# Mutations at the Interface of a Minibinder for a DUF4145 Protein

The target is a DUF4145 domain-containing protein from Pseudomonadota; the sequence shown may be one domain of it.

Target sequence: MDGLTFTSELIKALAWPAATIILASLLRKPIVGLVPLMRKLKYKELELEFSQEVLALKAEASPVLDSPQKEKLSTTPSKALDLVSLSTRAAIMEAWIDVETAAVEVASSFWNQSPNETMRNLPNLGEYLHQCKVIDDKQLSIYKKLQHLRNKAAHAEELNLSEEDAMSYVTMAFNLARHIKSN

Starting minibinder, the first template: ELRYRAYRLLLRARRRAYRRGDLRALQAFVFLLEAYYKFFEYEDDDGEEGRIFLRRFYRVFEYFFGGQ

Backbone model:
Amino acid sequence: MDGLTFTSELIKALAWPAATIILASLLRKPIVGLVPLMRKLKYKELELEFSQEVLALKAEASPVLDSPQKEKLSTTPSKALDLVSLSTRAAIMEAWIDVETAAVEVASSFWNQSPNETMRNLPNLGEYLHQCKVIDDKQLSIYKKLQHLRNKAAHAEELNLSEEDAMSYVTMAFNLARHIKSN
Amino acid sequence: ELRYRAYRLLLRARRRAYRRGDLRALQAFVFLLEAYYKFFEYEDDDGEEGRIFLRRFYRVFEYFFGGQ
């Protein structure tokens, strides 16, 4: 028996375990790659649902919030429109700040209370503005739907919300906030 | 109460980020914005977790926007 035969048998004995480890490693990669694809499909469904809700809200809000004086008014697009290209989710949440700030300021002034006290009741602030006749029934519905969409955007960390939907949201929020402030 | 204090810092961060206009300032504002709404989504939290959050929130604000 020579050393070449012994060495050959040793290599053969180790080749199968090594090949098995290599194959398992290679097969693991394709399986791990499937997880992102499955997640992407689920997020796509959620993105479409969000888009459909924005479109429906836009149709509802158009006759209530739009005004003829708005043409060429895009010269003062909120900074939230500039944010859209950076993060559509952030643009939506930032635009809601304007609505919330206006609502808090108006409600605080009406009841002569601090903004801190007003902010303790944020969930009901829309109804409060309605009771004070700052907003009507249609505007209250829009307020609630904008708030709902903002909550969805806040939880949509991995969703790729369209820029068109974000811009529509920002425009609607800006117009509602301006209306609230005019009181 | 801690929600209102964080809210005031968030508004200051927005103002300063828009004044600077650079990408890093806007990204810092986005980070604070997301953290704020994730933490205070439903209710104010005046307990220990709210105080810890506000301390961290303020430190991030000072790092990016300290000095105006």

Every structure here, and every gain, loss or neutral result, is a computed estimate, not a laboratory measurement.

## 1. R3F and R14Y

Problem: Two arginines on the binder's helix 1 become aromatic. In the template, R3 packs against the target's L122. R14 lies against the target's E94 and forms salt bridges with E94 and D98. What happens when R3F and R14Y are made together?

Solution: Predicted affinity decreases sharply, and the template is kept. The model no longer settles on a clear placement for either new side chain. A likely reason is that tyrosine carries no positive charge to offer E94 and D98, but this pair cannot show how much each mutation contributes.

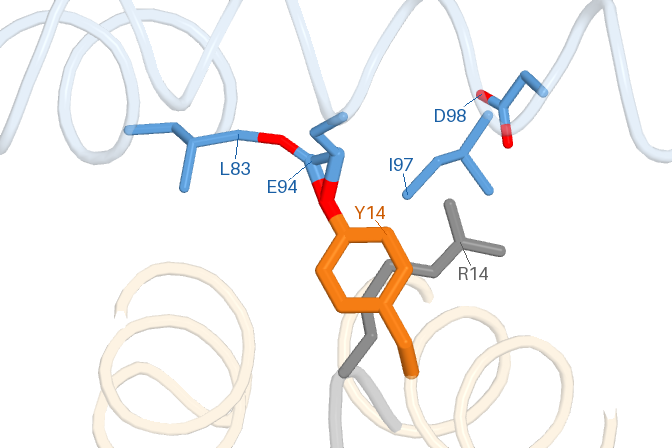
Close-up of R14Y near the target's L83, E94, I97 and D98, with the old side chain in gray, the new one in orange and the target's residues in blue. These views use one predicted model apiece and draw its polar contacts as dashes; the description keeps to bonds found in a majority of the models.

## 2. E1S

Problem: E1 sits in the loop at the start of the binder, making only slight contact with the target's N116 and R120. The mutation E1S swaps a charged side chain for a small polar one. Does this end of the chain matter?

Solution: The variant is a better predicted binder and becomes the template. S1 now hydrogen-bonds to N116 through both its backbone and its side chain. Elsewhere, the binder's Y42 comes to rest against the target's P123 and Q147. Serine is probably compact and polar enough to pair closely with N116.

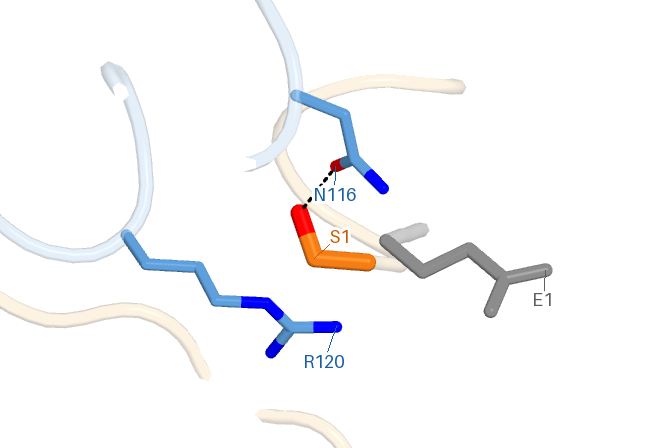
Close-up of E1S beside the target's N116 and R120.

## 3. R14Y

Problem: R14Y returns, this time alone. R14, on helix 1, still holds its salt bridges with the target's E94 and D98. Can a tyrosine stand in for it?

Solution: No; the predicted loss is large, and the template does not change. The tyrosine has no reliably modelled position. Since this is the only mutation, R14Y is enough by itself to cause a steep predicted drop, which fits the loss of a positive charge facing two acids. What R3F added to the first variant remains unknown.

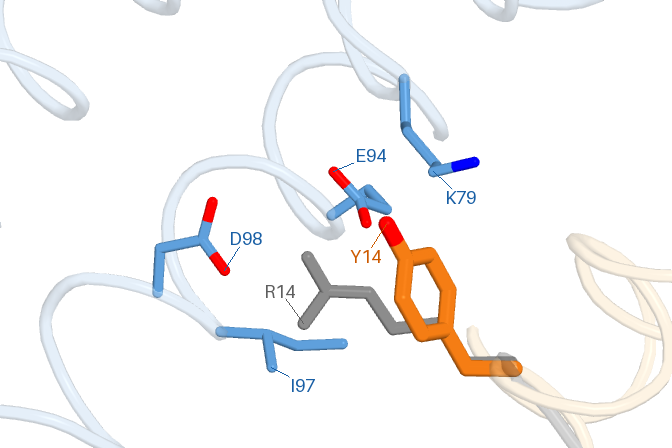
Close-up of R14Y, laid onto the earlier design's pose, with the target's K79, E94, I97 and D98.

## 4. R3F and E41Q

Problem: R3, on helix 1, packs against the target's M119 and L122. E41, on helix 2, packs against the target's H155. R3F brings in an aromatic ring, while E41Q keeps nearly the same size but removes the charge. How does the pair fare?

Solution: This is a much poorer predicted binder, so the template stays. Neither new side chain is placed with confidence. Losing the negative charge near H155 may hurt, but the two mutations arrive together and the blame cannot be divided.

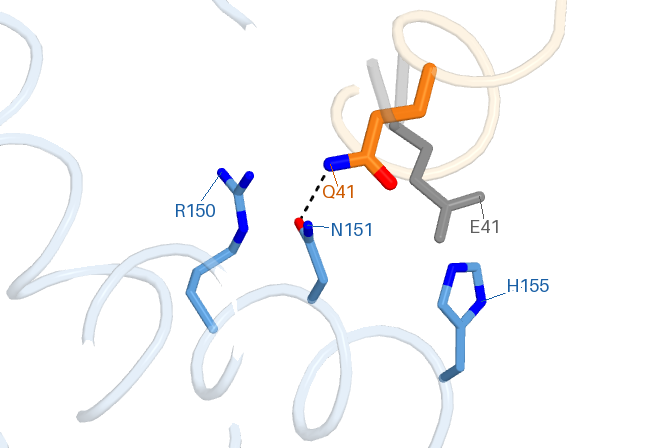
Close-up of E41Q with the target's R150, N151 and H155.

## 5. Y7R and Y37D

Problem: Two tyrosines are replaced by charged residues. Y7, on helix 1, hydrogen-bonds to the target's T101 and packs on M119. Y37, on helix 2, lies against M93, W96, I97 and R150 and hydrogen-bonds to E100. Can charge replace these rings?

Solution: Predicted affinity falls steeply, and the template is retained. The model gives no dependable position for R7 or D37. Both mutations remove an aromatic ring that touches nonpolar target side chains, a plausible cause, though this variant does not separate them.

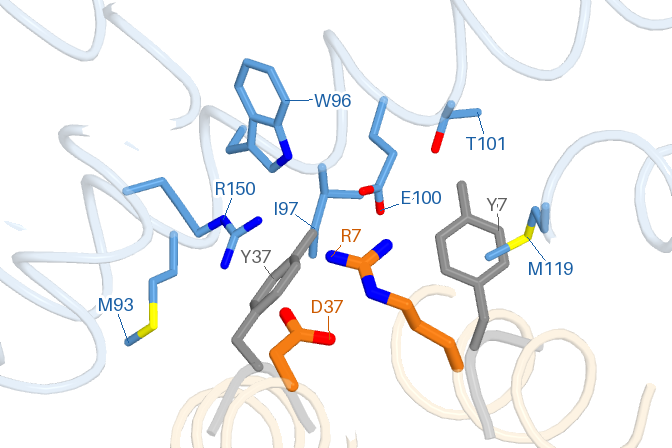
Close-up of Y37D and Y7R, laid onto the earlier design's pose, with the target's M93, W96, I97, E100, T101, M119 and R150.

## 6. E49P

Problem: E49 is on the binder's helix 3 and has no lasting contact with the target. E49P puts a proline there. Can a residue away from the interface affect binding?

Solution: According to the model, it can: the variant is a far poorer predicted binder, and the template holds. The pose itself becomes uncertain. No lost contact explains this. Proline is rigid and fits poorly within most helices, so the binder's own fold is the likelier casualty.

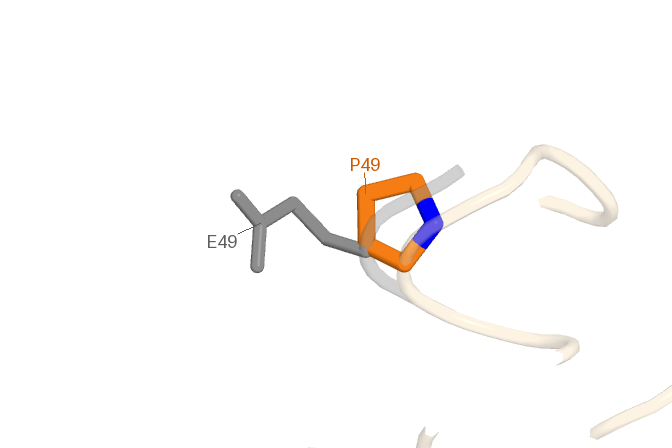
Close-up of E49P, where no target residue is close enough to be drawn.

## 7. R3L and Y18D

Problem: R3 packs against the target's M119 and L122, and Y18, further along helix 1, packs against K79 and E94. R3L trades charge for a greasy side chain; Y18D trades a ring for a small acid. Is a new charge partner for K79 worth the exchange?

Solution: Not by this estimate, which drops heavily; the template is unchanged. L3 keeps M119 but loses L122. D18 does form a salt bridge with K79, yet no longer packs on E94, and the binder's L26 gains contact with L83. Having an acid near the acidic E94 may be unfavorable, but the contacts do not account for so large a fall.

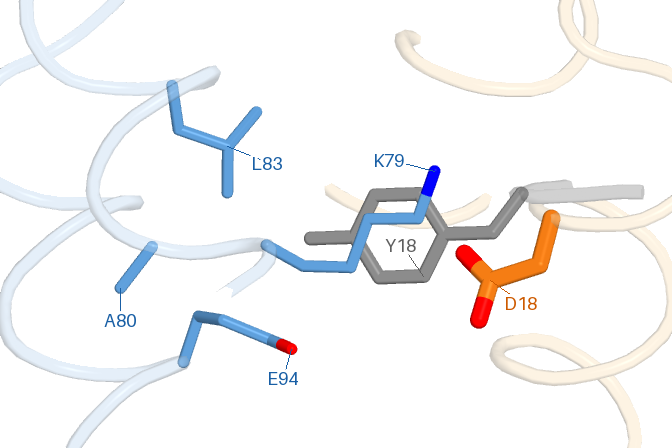
Close-up of Y18D with the target's K79, A80, L83 and E94.

## 8. Y37E and K38M

Problem: These neighbors sit on helix 2. Y37 packs among the target's M93, W96, I97 and R150 and hydrogen-bonds to E100. K38 packs on A154 and forms a salt bridge with E157. Y37E introduces an acid, and K38M removes a positive charge. What is the combined effect?

Solution: Predicted affinity decreases by a large margin, leaving the template in place. Neither replacement has a trustworthy position. Glutamate lacks tyrosine's ring, and methionine cannot form a salt bridge with E157; either loss could matter, and the pair does not tell them apart.

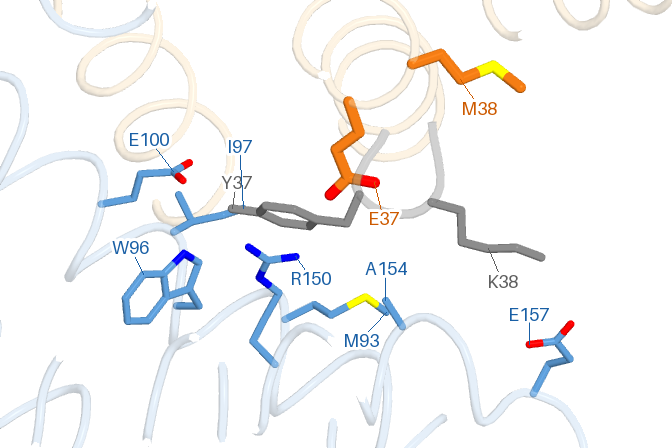
Close-up of Y37E and K38M, laid onto the earlier design's pose, with the target's M93, W96, I97, E100, R150, A154 and E157.

## 9. S1R and Y42H

Problem: S1 hydrogen-bonds to the target's N116 through backbone and side chain. Y42, near the end of helix 2, packs on P123, Q147 and N151 and hydrogen-bonds to N151. S1R adds a long positive side chain, and Y42H a smaller ring. Are these positions tolerant?

Solution: The variant is a poorer predicted binder, and the template carries on. R1 ends up near the target's R120, and H42 keeps no stable contact. Y37 also loses its hydrogen bond to E100, and the binder's D46 its salt bridge with R120. Repulsion between R1 and R120 is a reasonable suspect, but Y42H may contribute as well.

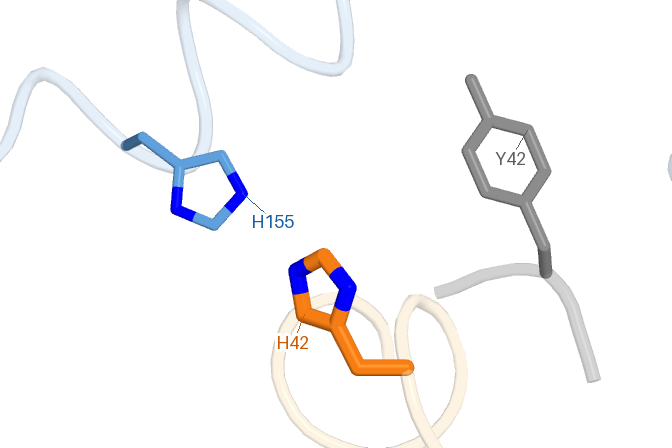
Close-up of Y42H near the target's H155, with the old binder laid onto the new pose.

## 10. L26E and K38G

Problem: On helix 2, L26 only grazes the target's L86, while K38 packs on A154 and forms a salt bridge with E157. L26E puts a charge on a greasy position; K38G removes a side chain altogether. Can the interface absorb both?

Solution: A large predicted loss follows, and the template stands. The model cannot place either residue convincingly. Glycine leaves nothing to pair with E157, and glutamate suits a leucine neighbor poorly, but the shares of the two mutations are unresolved.

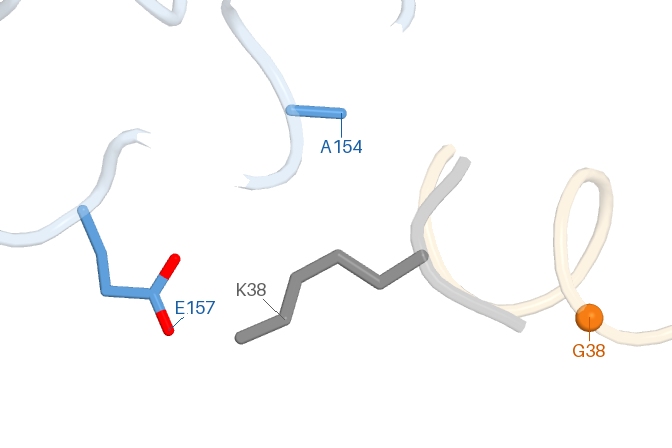
Close-up of K38G, laid onto the earlier design's pose, with the target's A154 and E157.

## 11. Y37Q and E41Q

Problem: Y37 still packs on the target's M93, W96, I97 and R150 and hydrogen-bonds to E100; E41 packs on H155. Both become glutamine, which is polar but uncharged. Is polarity enough here?

Solution: Seemingly not: predicted affinity is much lower, and the template remains. Both glutamines lack a settled pose. Q37 has no aromatic ring to cover M93, W96 and I97, a probable weakness, while the effect of E41Q is again hidden by its partner.

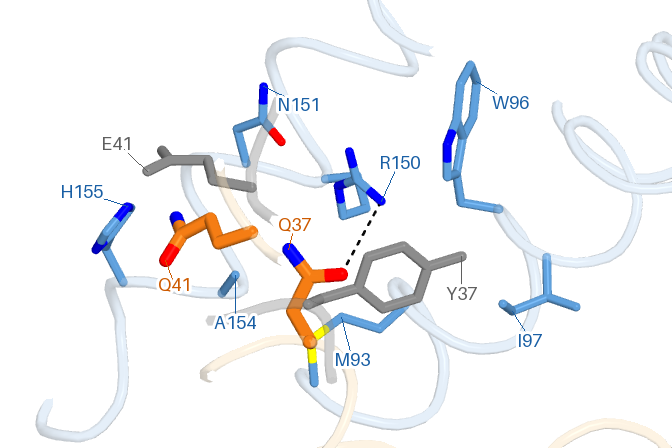
Close-up of Y37Q and E41Q with the target's M93, W96, I97, R150, N151, A154 and H155.

## 12. L33E

Problem: L33, in the middle of helix 2, packs against the target's A90, M93, E94 and I97. L33E places a negative charge there. How does the surface respond?

Solution: The variant is a drastically poorer predicted binder, so the template persists. E33 has no confident placement. An acid is a poor match for nonpolar A90, M93 and I97, and is likely repelled by E94.

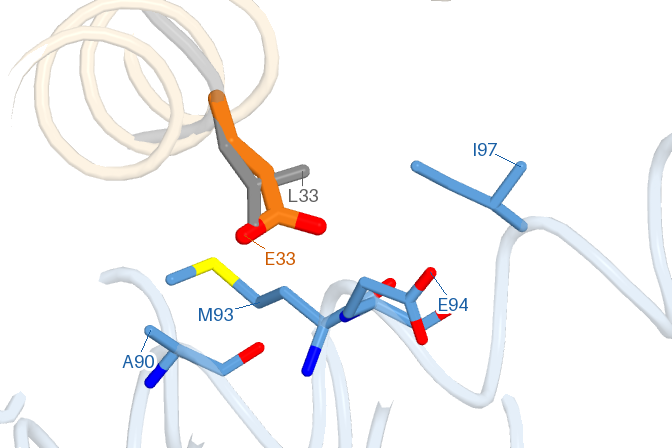
Close-up of L33E, laid onto the earlier design's pose, with the target's A90, M93, E94 and I97.

## 13. L26M

Problem: L26 makes only light contact with the target's L86. L26M is a mild mutation, from one nonpolar side chain to another. Does so small a change register?

Solution: Strongly, in the model: predicted affinity plunges, and the template is not replaced. The methionine's position is uncertain. The contacts offer no good explanation, since little was there to lose.

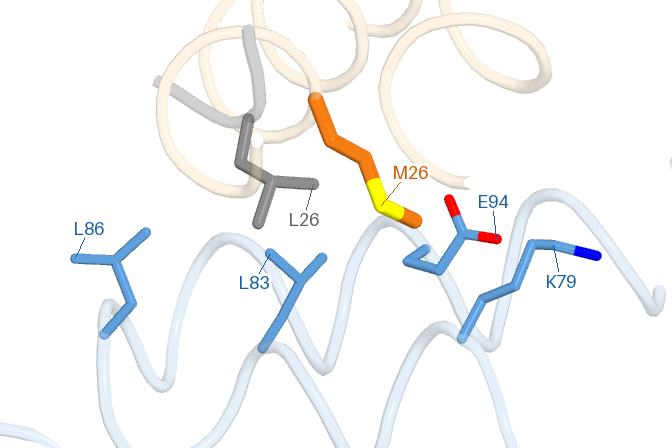
Close-up of L26M with the target's K79, L83, L86 and E94.

## 14. Y37D

Problem: Y37D is now tested alone. Y37 touches the target's M93, W96, I97 and R150 and hydrogen-bonds to E100. Is this mutation harmful without Y7R?

Solution: Yes, the predicted decrease is again large, and the template survives. D37 has no clear pose. Aspartate is small and charged where a broad ring had covered nonpolar side chains, and its charge probably sits badly near E100.

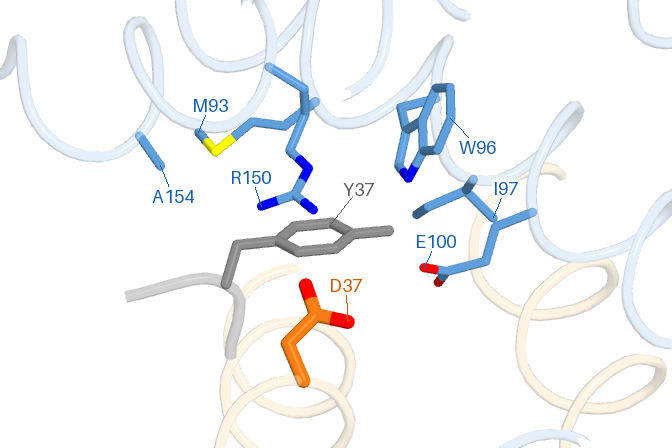
Close-up of Y37D, laid onto the earlier design's pose, with the target's M93, W96, I97, E100, R150 and A154.

## 15. F31Y and E41D

Problem: F31, on helix 2, has no steady contact with the target, and E41 packs on H155. F31Y adds a hydroxyl; E41D keeps the charge on a shorter side chain. Does shortening the acid help or hurt?

Solution: The pair is a better predicted binder and becomes the template. D41 forms a salt bridge with R150 and a hydrogen bond with H155, while Y31 still touches nothing steadily. Y42 shifts from P123 and Q147 to H155, and Y37 loses its hydrogen bond to E100. The new charge pairing with R150 is the likeliest benefit, though F31Y is not ruled out.

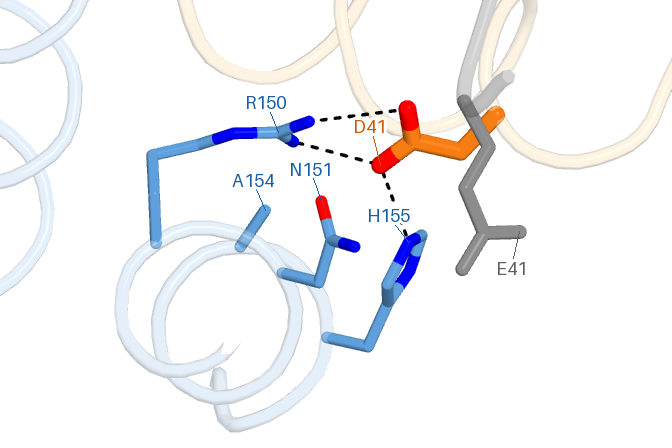
Close-up of E41D with the target's R150, N151, A154 and H155.

## 16. L26Y and L33A

Problem: L26 grazes the target's L86, and L33 packs on A90, M93, E94 and I97. L26Y enlarges one side chain, and L33A trims the other. Can bulk be moved along helix 2 this way?

Solution: The prediction is much worse, and the template is kept. Neither new residue is placed reliably. Alanine is probably too small to fill leucine's place against M93 and I97, but L26Y may share the blame.

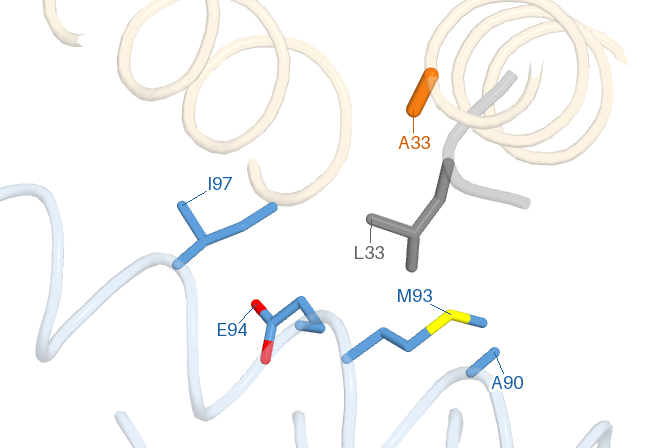
Close-up of L33A, laid onto the earlier design's pose, with the target's A90, M93, E94 and I97.

## 17. Y18F and V30I

Problem: Y18 packs on the target's K79 and hydrogen-bonds to E94; V30, on helix 2, packs on A90. Y18F removes a hydroxyl, and V30I adds a little nonpolar bulk. Is the lost hydrogen bond affordable?

Solution: It appears so: predicted affinity increases, and this variant becomes the template. F18 packs on K79 and E94, and its backbone hydrogen-bonds to K79. I30 reaches L83 and L86 as well as A90. The binder's L23 and L26 now pack on L86, while Q27 leaves it. Isoleucine's extra bulk plausibly improves this nonpolar patch, but the two mutations are not separated.

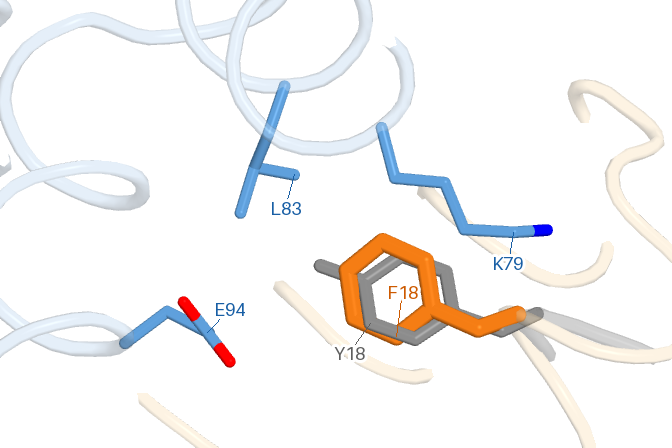
Close-up of Y18F with the target's K79, L83 and E94.

## The final design

The best design overall carries E1S, F31Y, E41D, Y18F and V30I, and is a far better predicted binder than the starting one.

Final sequence: SLRYRAYRLLLRARRRAFRRGDLRALQAFIYLLEAYYKFFDYEDDDGEEGRIFLRRFYRVFEYFFGGQ

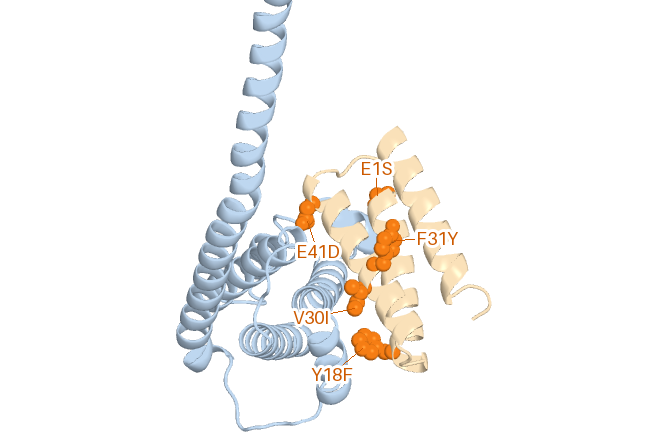
The whole final complex, with the target in pale blue, the binder in pale orange and the side chains that differ from the start as orange spheres.

## What this target wants from a binder

The predictions favor a nonpolar strip on helix 2. Position 33 wants leucine against A90, M93 and I97; glutamate fails there alone, and alanine fails alongside L26Y. Position 30 looks suited to isoleucine, pending a test without Y18F. Leave L26 alone: even methionine is costly, for reasons the contacts do not show.

Position 37 wants tyrosine. Aspartate fails alone, and glutamate and glutamine fail in pairs.

Charges should match their partners. R14 faces E94 and D98, and losing it is costly by itself. K38 probably matters for E157, and an aspartate at 41 seems to suit R150 and H155, though neither position is tested alone. At position 18, an aromatic ring looks safer than an acid.

At position 1, a small polar serine suits N116, while arginine looks risky near R120. R3 and Y7 are best kept, since their replacements appear only in losing pairs. Finally, avoid proline in helix 3: a binder must hold its shape even where it never meets the target.